Engineer: The target is a resolvase/invertase-type recombinase catalytic domain-containing protein from Kribbella, possibly just one domain of it, and the binder is a 93-residue minibinder.

Target: MTGGLAMGRRGPALLPAVLTFELTALGVYPQPFVLGYVDAARLPTADAVPETRAAISQYAAAEALTLGNIYVDYPGLGESSFRALLIAVQRYNPLQVLVPSLDHVDDHSPGGRLEILLHTTVAVRPLDGGRR

Starting binder: MKEILKRLLKLLDLLKEYAVEDIKEFNIAVWIVFRKIFDLLPGSSFDFSDYNFELFEIDGKLKVYVYRDDGSEVYDFEEFIEKLKEIVKKYLQ

Where do they meet?

Analyst: The binder's first helix lies along target L19, E22, L23 and L26. Its second helix covers target F33, T66 to N69, and Y92, while its first strand runs beside target N69. All structures and binding changes here are computed by a model rather than measured. Each candidate is compared with the parent, the best design so far, and its mutations carry forward only if it does better.

Engineer: What about K10A? In the binder's first helix, K10 lies against target E22 and forms a salt bridge with it.

Analyst: That is a predicted gain, so K10A enters the parent. Alanine makes no steady target contact. Perhaps an exposed salt bridge repays too little for restraining a long, flexible lysine.

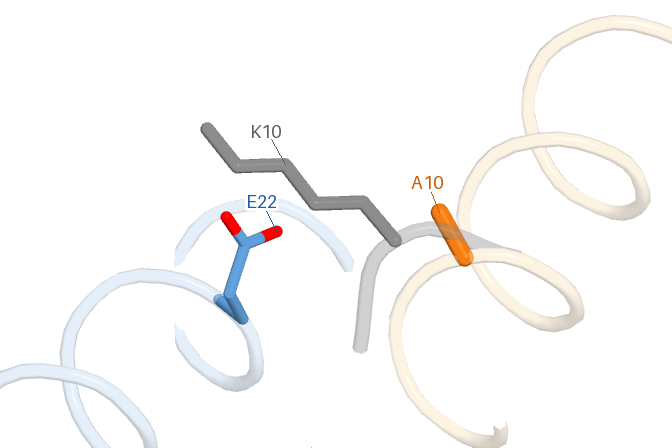
K10A beside target E22, with the old side chain in gray, the new one in orange and target residues in blue. These views use one predicted model apiece and draw its polar contacts as dashes; the text follows the consensus of the predictions, so the two can differ.

Engineer: Next come F26M and E54D. Binder F26 grazes target L19, while E54, on the first strand, salt-bridges to target R91 and hydrogen-bonds to Y92.

Analyst: The pair is predicted to weaken binding greatly. Methionine reaches target P16, and aspartate bonds to target N69 and Y71 instead. The shorter acid probably cannot reach its old partners, though F26M may share the blame.

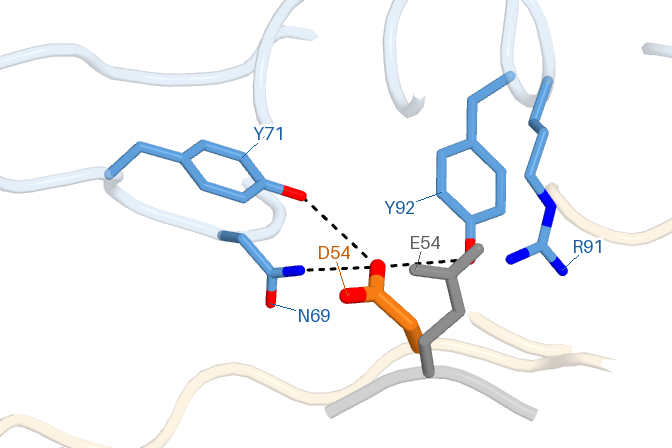
E54D with target N69, Y71, R91 and Y92.

Engineer: And L8W with F53E? Binder L8 only brushes target L26, and the backbone of F53 bonds to target N69.

Analyst: They give a large predicted loss. Tryptophan touches target L23, L26 and V28, and glutamate keeps the backbone bond, but binder K36 loses target L26. Added bulk may displace the helices, or replacing phenylalanine with a charge may unsettle the binder's fold.

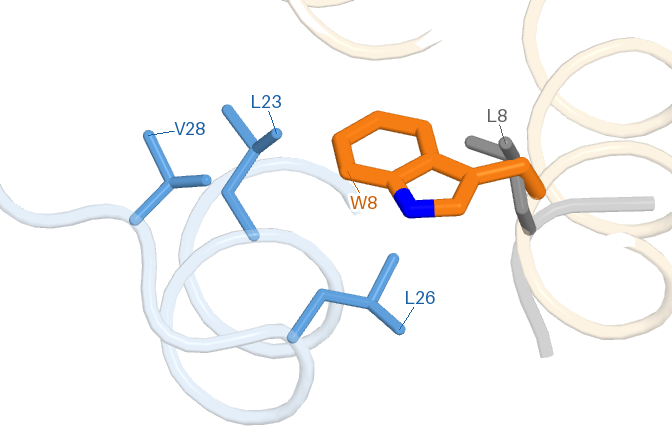
L8W with target L23, L26 and V28.

Engineer: Y18S and F46Y both sit in binder loops. Y18 rests on target P16 and V18, whereas F46 has no steady target contact.

Analyst: Binding is predicted to weaken. Neither new residue holds the target. Losing the ring that covers a hydrophobic patch is a plausible cause, although the mutations are not separated.

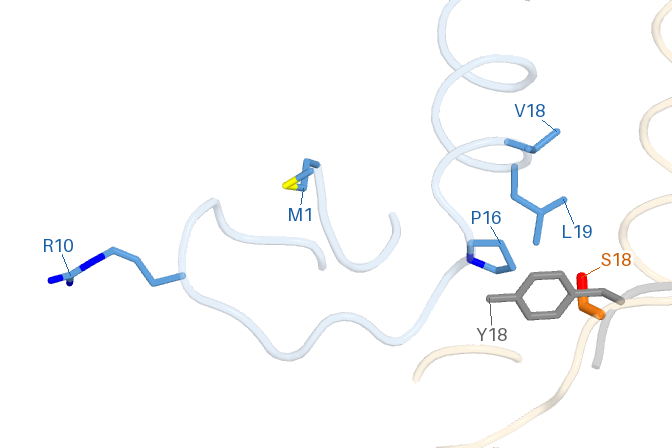
Y18S with target R10, P16, V18 and L19.

Engineer: How about L11I, V33L and Y67F? Binder L11 meets target E22 and L23, V33 skims target L23, and Y67 skims target N69 and Y71.

Analyst: The predicted loss is large. Isoleucine trades target L23 for L26, the new leucine settles against L23, and phenylalanine has no steady contact. Even conservative swaps may disturb a close fit, but no single culprit emerges.

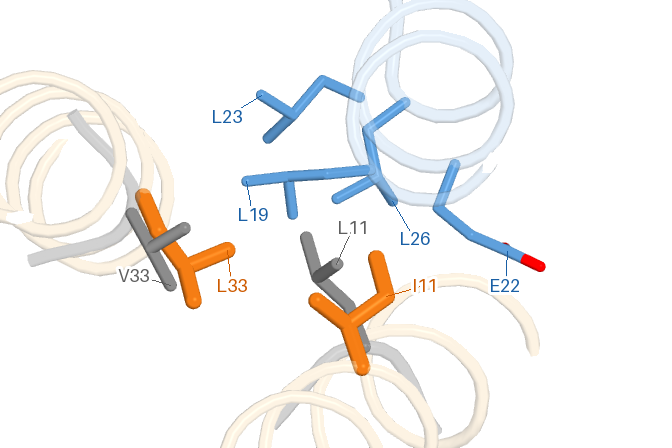
L11I and V33L with target L19, E22, L23 and L26.

Engineer: Now L15F, F46L and N52D. Binder L15 touches target L19, and F46 has no steady partner. N52 lies against target N69 and bonds to R53 and the I70 backbone.

Analyst: Predicted binding falls sharply. Phenylalanine keeps target L19 and leucine stays unengaged. Aspartate salt-bridges to target R53 but loses N69 and I70. Unlike asparagine, its side chain cannot donate a hydrogen bond, which may explain part of the loss.

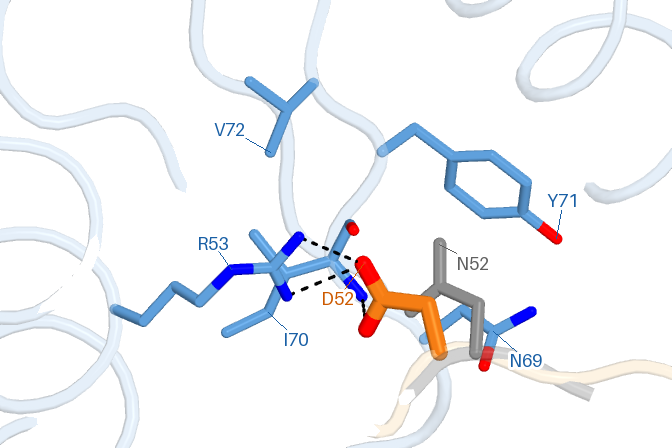
N52D with target R53, N69, I70 and Y71.

Engineer: What does E25T do alone? In the binder's second helix, E25 lightly touches target P12, A13 and L15.

Analyst: It brings a predicted loss. Threonine has no steady target contact. Such faint contacts explain little, though threonine's branched side chain generally suits helices less well.

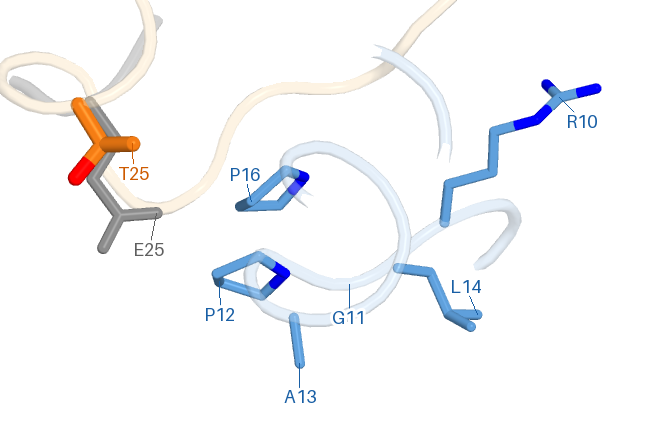
E25T with target P12, A13, L14 and P16.

Engineer: Take L15I with D50T. Binder L15 contacts target L19, and loop residue D50 holds target R53 through a salt bridge and a backbone hydrogen bond.

Analyst: This candidate is predicted to weaken binding. Isoleucine retains target L19, but threonine hardly reaches R53, and binder W31 loses its bond to target N69. A looser hold on R53 may contribute.

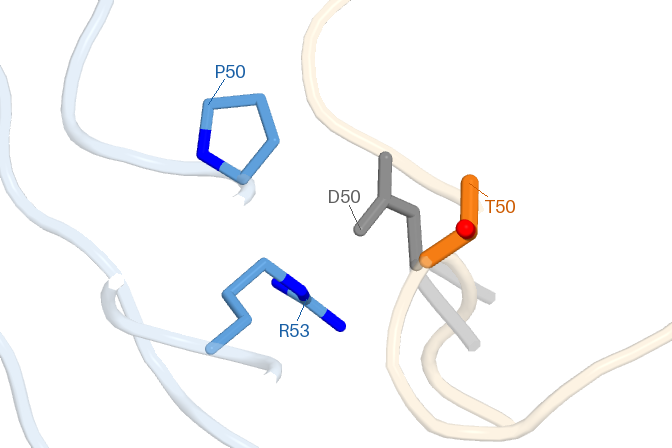
D50T with target P50 and R53.

Engineer: What about I28Y? Binder I28, in the second helix, nestles against target F33 and Y92.

Analyst: A large predicted loss follows. Tyrosine touches target L15, F33 and T66 but leaves Y92. The bigger ring probably needs a different arrangement from the compact isoleucine.

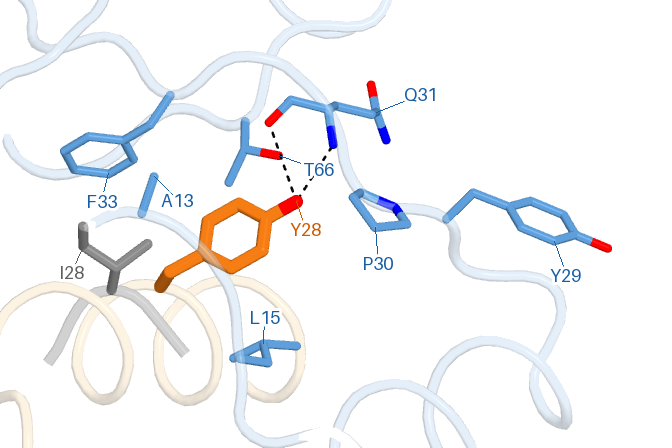
I28Y with target L15, Q31, F33 and T66.

Engineer: Consider R35N, D39R and D50Q. Binder R35 bonds to the backbone of target L67 and G68, D39 has no steady contact, and D50 pairs with target R53.

Analyst: Together they are predicted to strengthen binding, and all three join the parent. Asparagine keeps the target L67 bond and touches T66. Arginine reaches target A61 and bonds to Q31 and the L65 backbone. Glutamine lies against target P50 and R53, bonding to the P50 backbone. The wider polar network plausibly helps, but no mutation can take sole credit.

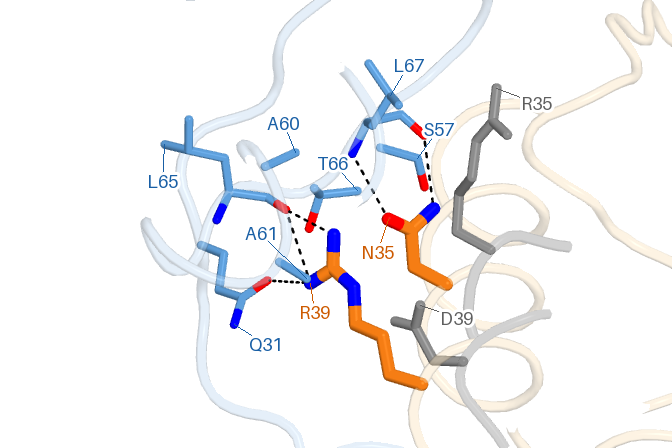
R35N and D39R with target Q31, A61, L65, T66 and L67.

Engineer: How does I28Y fare on this parent, where I28 still meets target F33 and Y92?

Analyst: It shows a predicted loss. Tyrosine keeps both partners and bonds to the target Y92 backbone, while binder N27 loses its bond to Y92. The ring may gain its contact at a neighbor's expense.

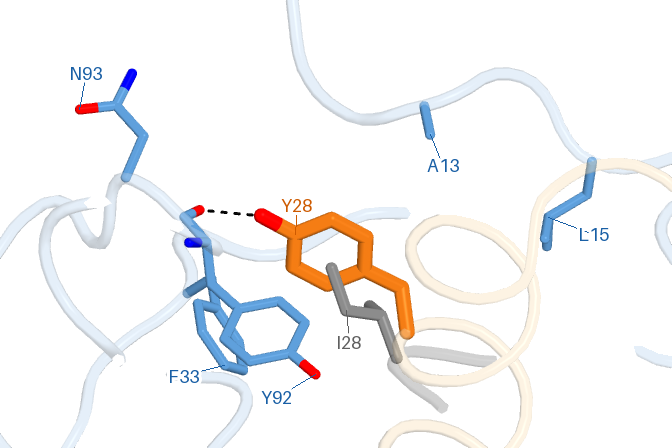
I28Y with target A13, L15, F33 and Y92.

Engineer: And S49M with F53Q? Binder S49 sits loosely by target R53, A54, S57 and I70, and F53 has its backbone bond to target N69.

Analyst: They are predicted to weaken binding considerably. Methionine finds no steady partner. Glutamine preserves the backbone bond, but binder Q50 loses target P50 and R53. Either mutation might reshape the loop leading into the strand.

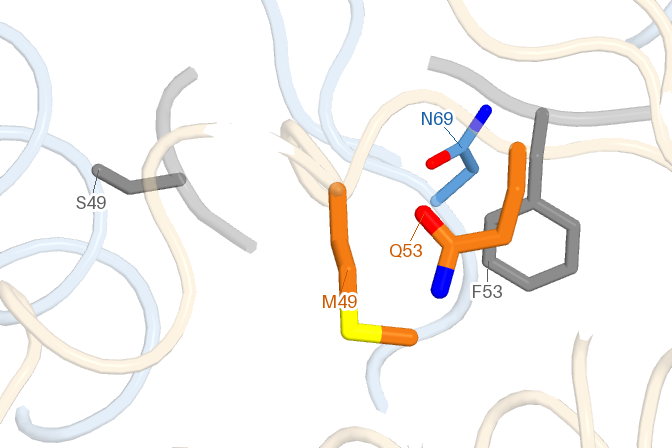
S49M and F53Q near target N69, with the old binder laid onto the new pose.

Engineer: What happens with A10K? Binder A10 has no steady target contact.

Analyst: The reversal is a predicted loss, even though the salt bridge to target E22 returns. Alanine thus beats lysine in two backgrounds, suggesting that the long side chain costs more than its charge pairing earns.

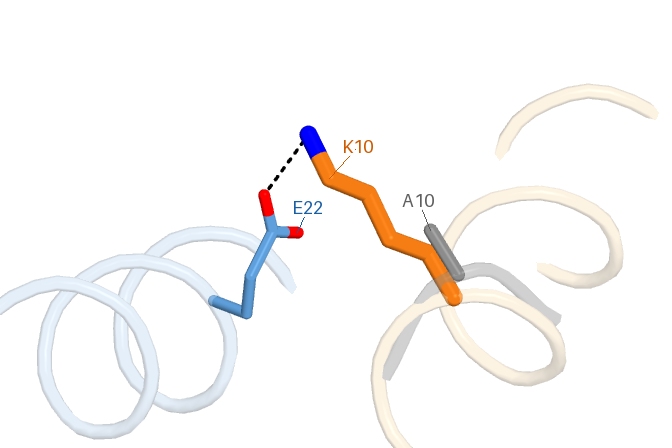
A10K beside target E22.

Engineer: Next are R7K and N27Q. Binder R7 leans on target A25 and L26, and N27 touches and hydrogen-bonds to target Y92.

Analyst: This is a predicted gain, and both carry forward. Lysine only grazes target L26, and glutamine touches Y92 without the bond. Elsewhere, binder A10 gains target L26, binder L11 gains V28, and binder E25 gains P16. The benefit may come from the helices resettling, with neither mutation isolated.

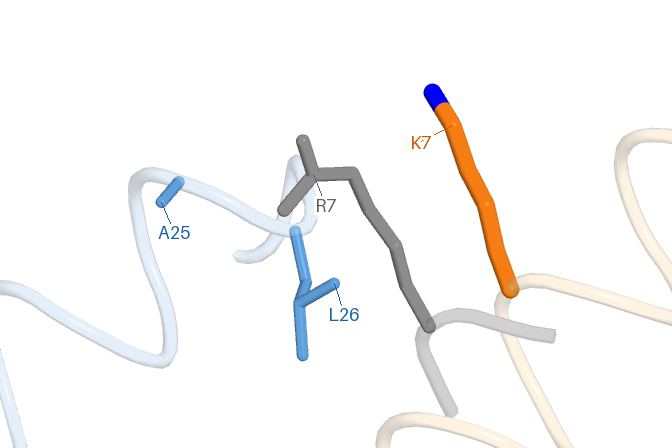
R7K with target A25 and L26.

Engineer: What of E25T with K89E? Binder E25 now rests on target P16, while K89, in the third helix, has no steady target contact.

Analyst: Predicted binding is about unchanged, so the parent stands. Threonine touches target A13, and glutamate stays unengaged. The earlier cost of E25T may depend on the background, or K89E may offset it.

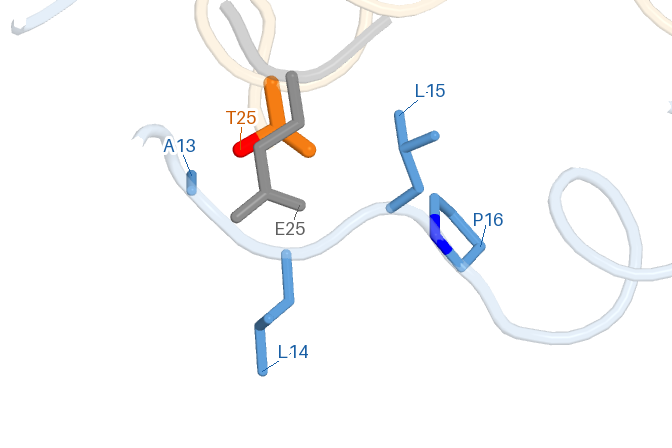
E25T with target A13, L14, L15 and P16.

Engineer: Now E25T, I28Y and A29L, all in the binder's second helix. E25 touches target P16, I28 meets target A13, L15 and Y92, and A29 meets target L19.

Analyst: The combination gives a predicted loss. Threonine has no steady contact, tyrosine switches to target F33, and leucine keeps L19. Binder I32 also loses target T66, so the two larger side chains may be shifting the helix.

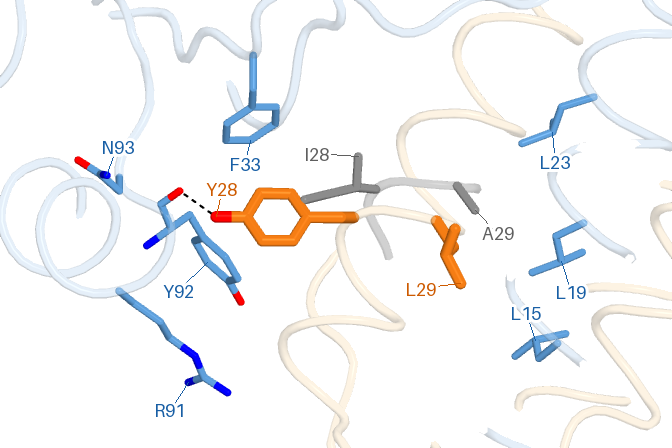
I28Y and A29L with target L15, L19, L23, F33 and Y92.

Engineer: And I28Y with F34I and Y91K? Binder I28 has those same partners, and neither F34 nor Y91 steadily contacts the target.

Analyst: There is essentially no predicted change, and the parent stays. Tyrosine touches target P12 and F33 and bonds to the Q31 backbone, while the other two remain unengaged. The ring seems tolerable in this setting, though the contacts don't establish why.

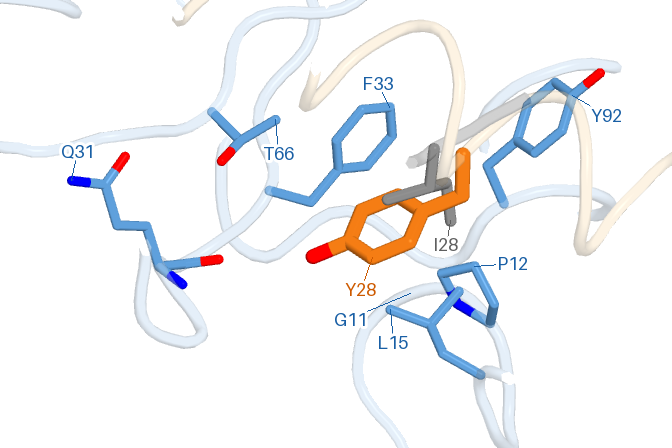
I28Y with target P12, Q31, F33 and Y92.

Engineer: What about A10L, K36Y and E54L? Binder A10 touches target L26, and K36 touches target V28. E54 bonds to target N69 and Y92 and salt-bridges to R91.

Analyst: The result is a large predicted loss. Leucine at position 10 has no steady contact, tyrosine keeps target V28, and leucine at 54 just brushes target Y92. Erasing the glutamate's polar network is a likely contributor, though all three change together.

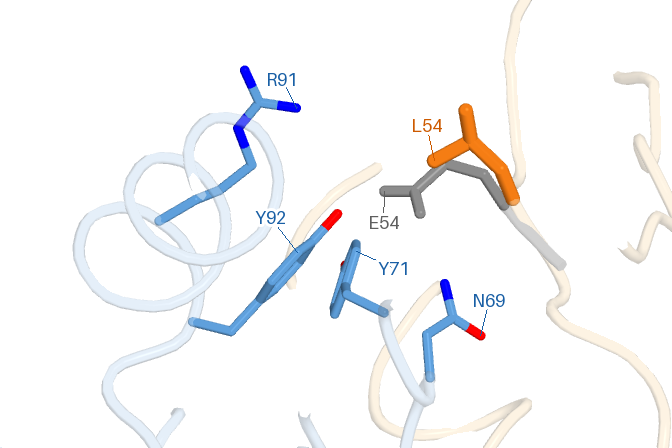
E54L with target N69, Y71, R91 and Y92.

Engineer: Which design is best overall?

Analyst: The one carrying R7K, K10A, N27Q, R35N, D39R and D50Q. It shows a large predicted gain over the start, and its interface is modelled with confidence.

Final binder: MKEILKKLLALLDLLKEYAVEDIKEFQIAVWIVFNKIFRLLPGSSFDFSQYNFELFEIDGKLKVYVYRDDGSEVYDFEEFIEKLKEIVKKYLQ

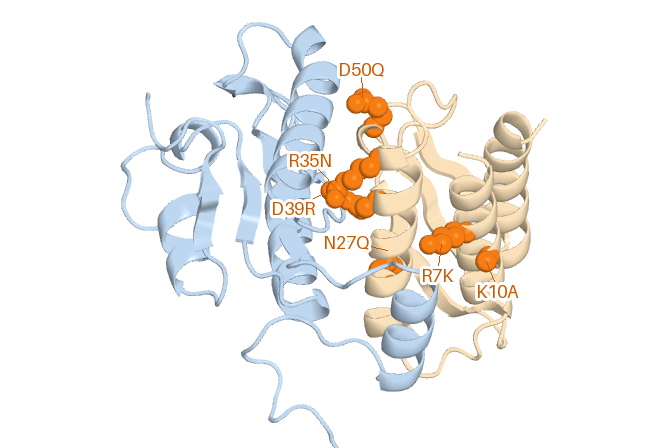
The final complex, with the target in pale blue, the binder in pale orange and side chains that differ from the start as orange spheres.

Engineer: So what does this target want from a binder?

Analyst: The predictions favor hydrophobic side chains over its nonpolar surface: binder L11, L14, Y18 and A29 against target L19, L23, L26 and V28, and binder I28, W31 and I32 across target L15, F33, T66 and Y92. At binder position 10, small alanine does better than lysine.

They also favor polar groups with suitable reach. Binder N35, R39 and Q50 bond to the target backbone at L67, L65 and P50, binder N52 bonds to target R53 and I70, and binder E54 links target N69, R91 and Y92. Support for these comes from grouped mutations, so each one's share is uncertain.

The predictions argue against tyrosine at binder position 28, which is neutral at best. More tentatively, they discourage shortening or neutralizing binder E54, stripping the ring from Y18, or making F53 polar. An extra contact or salt bridge alone does not ensure a predicted gain.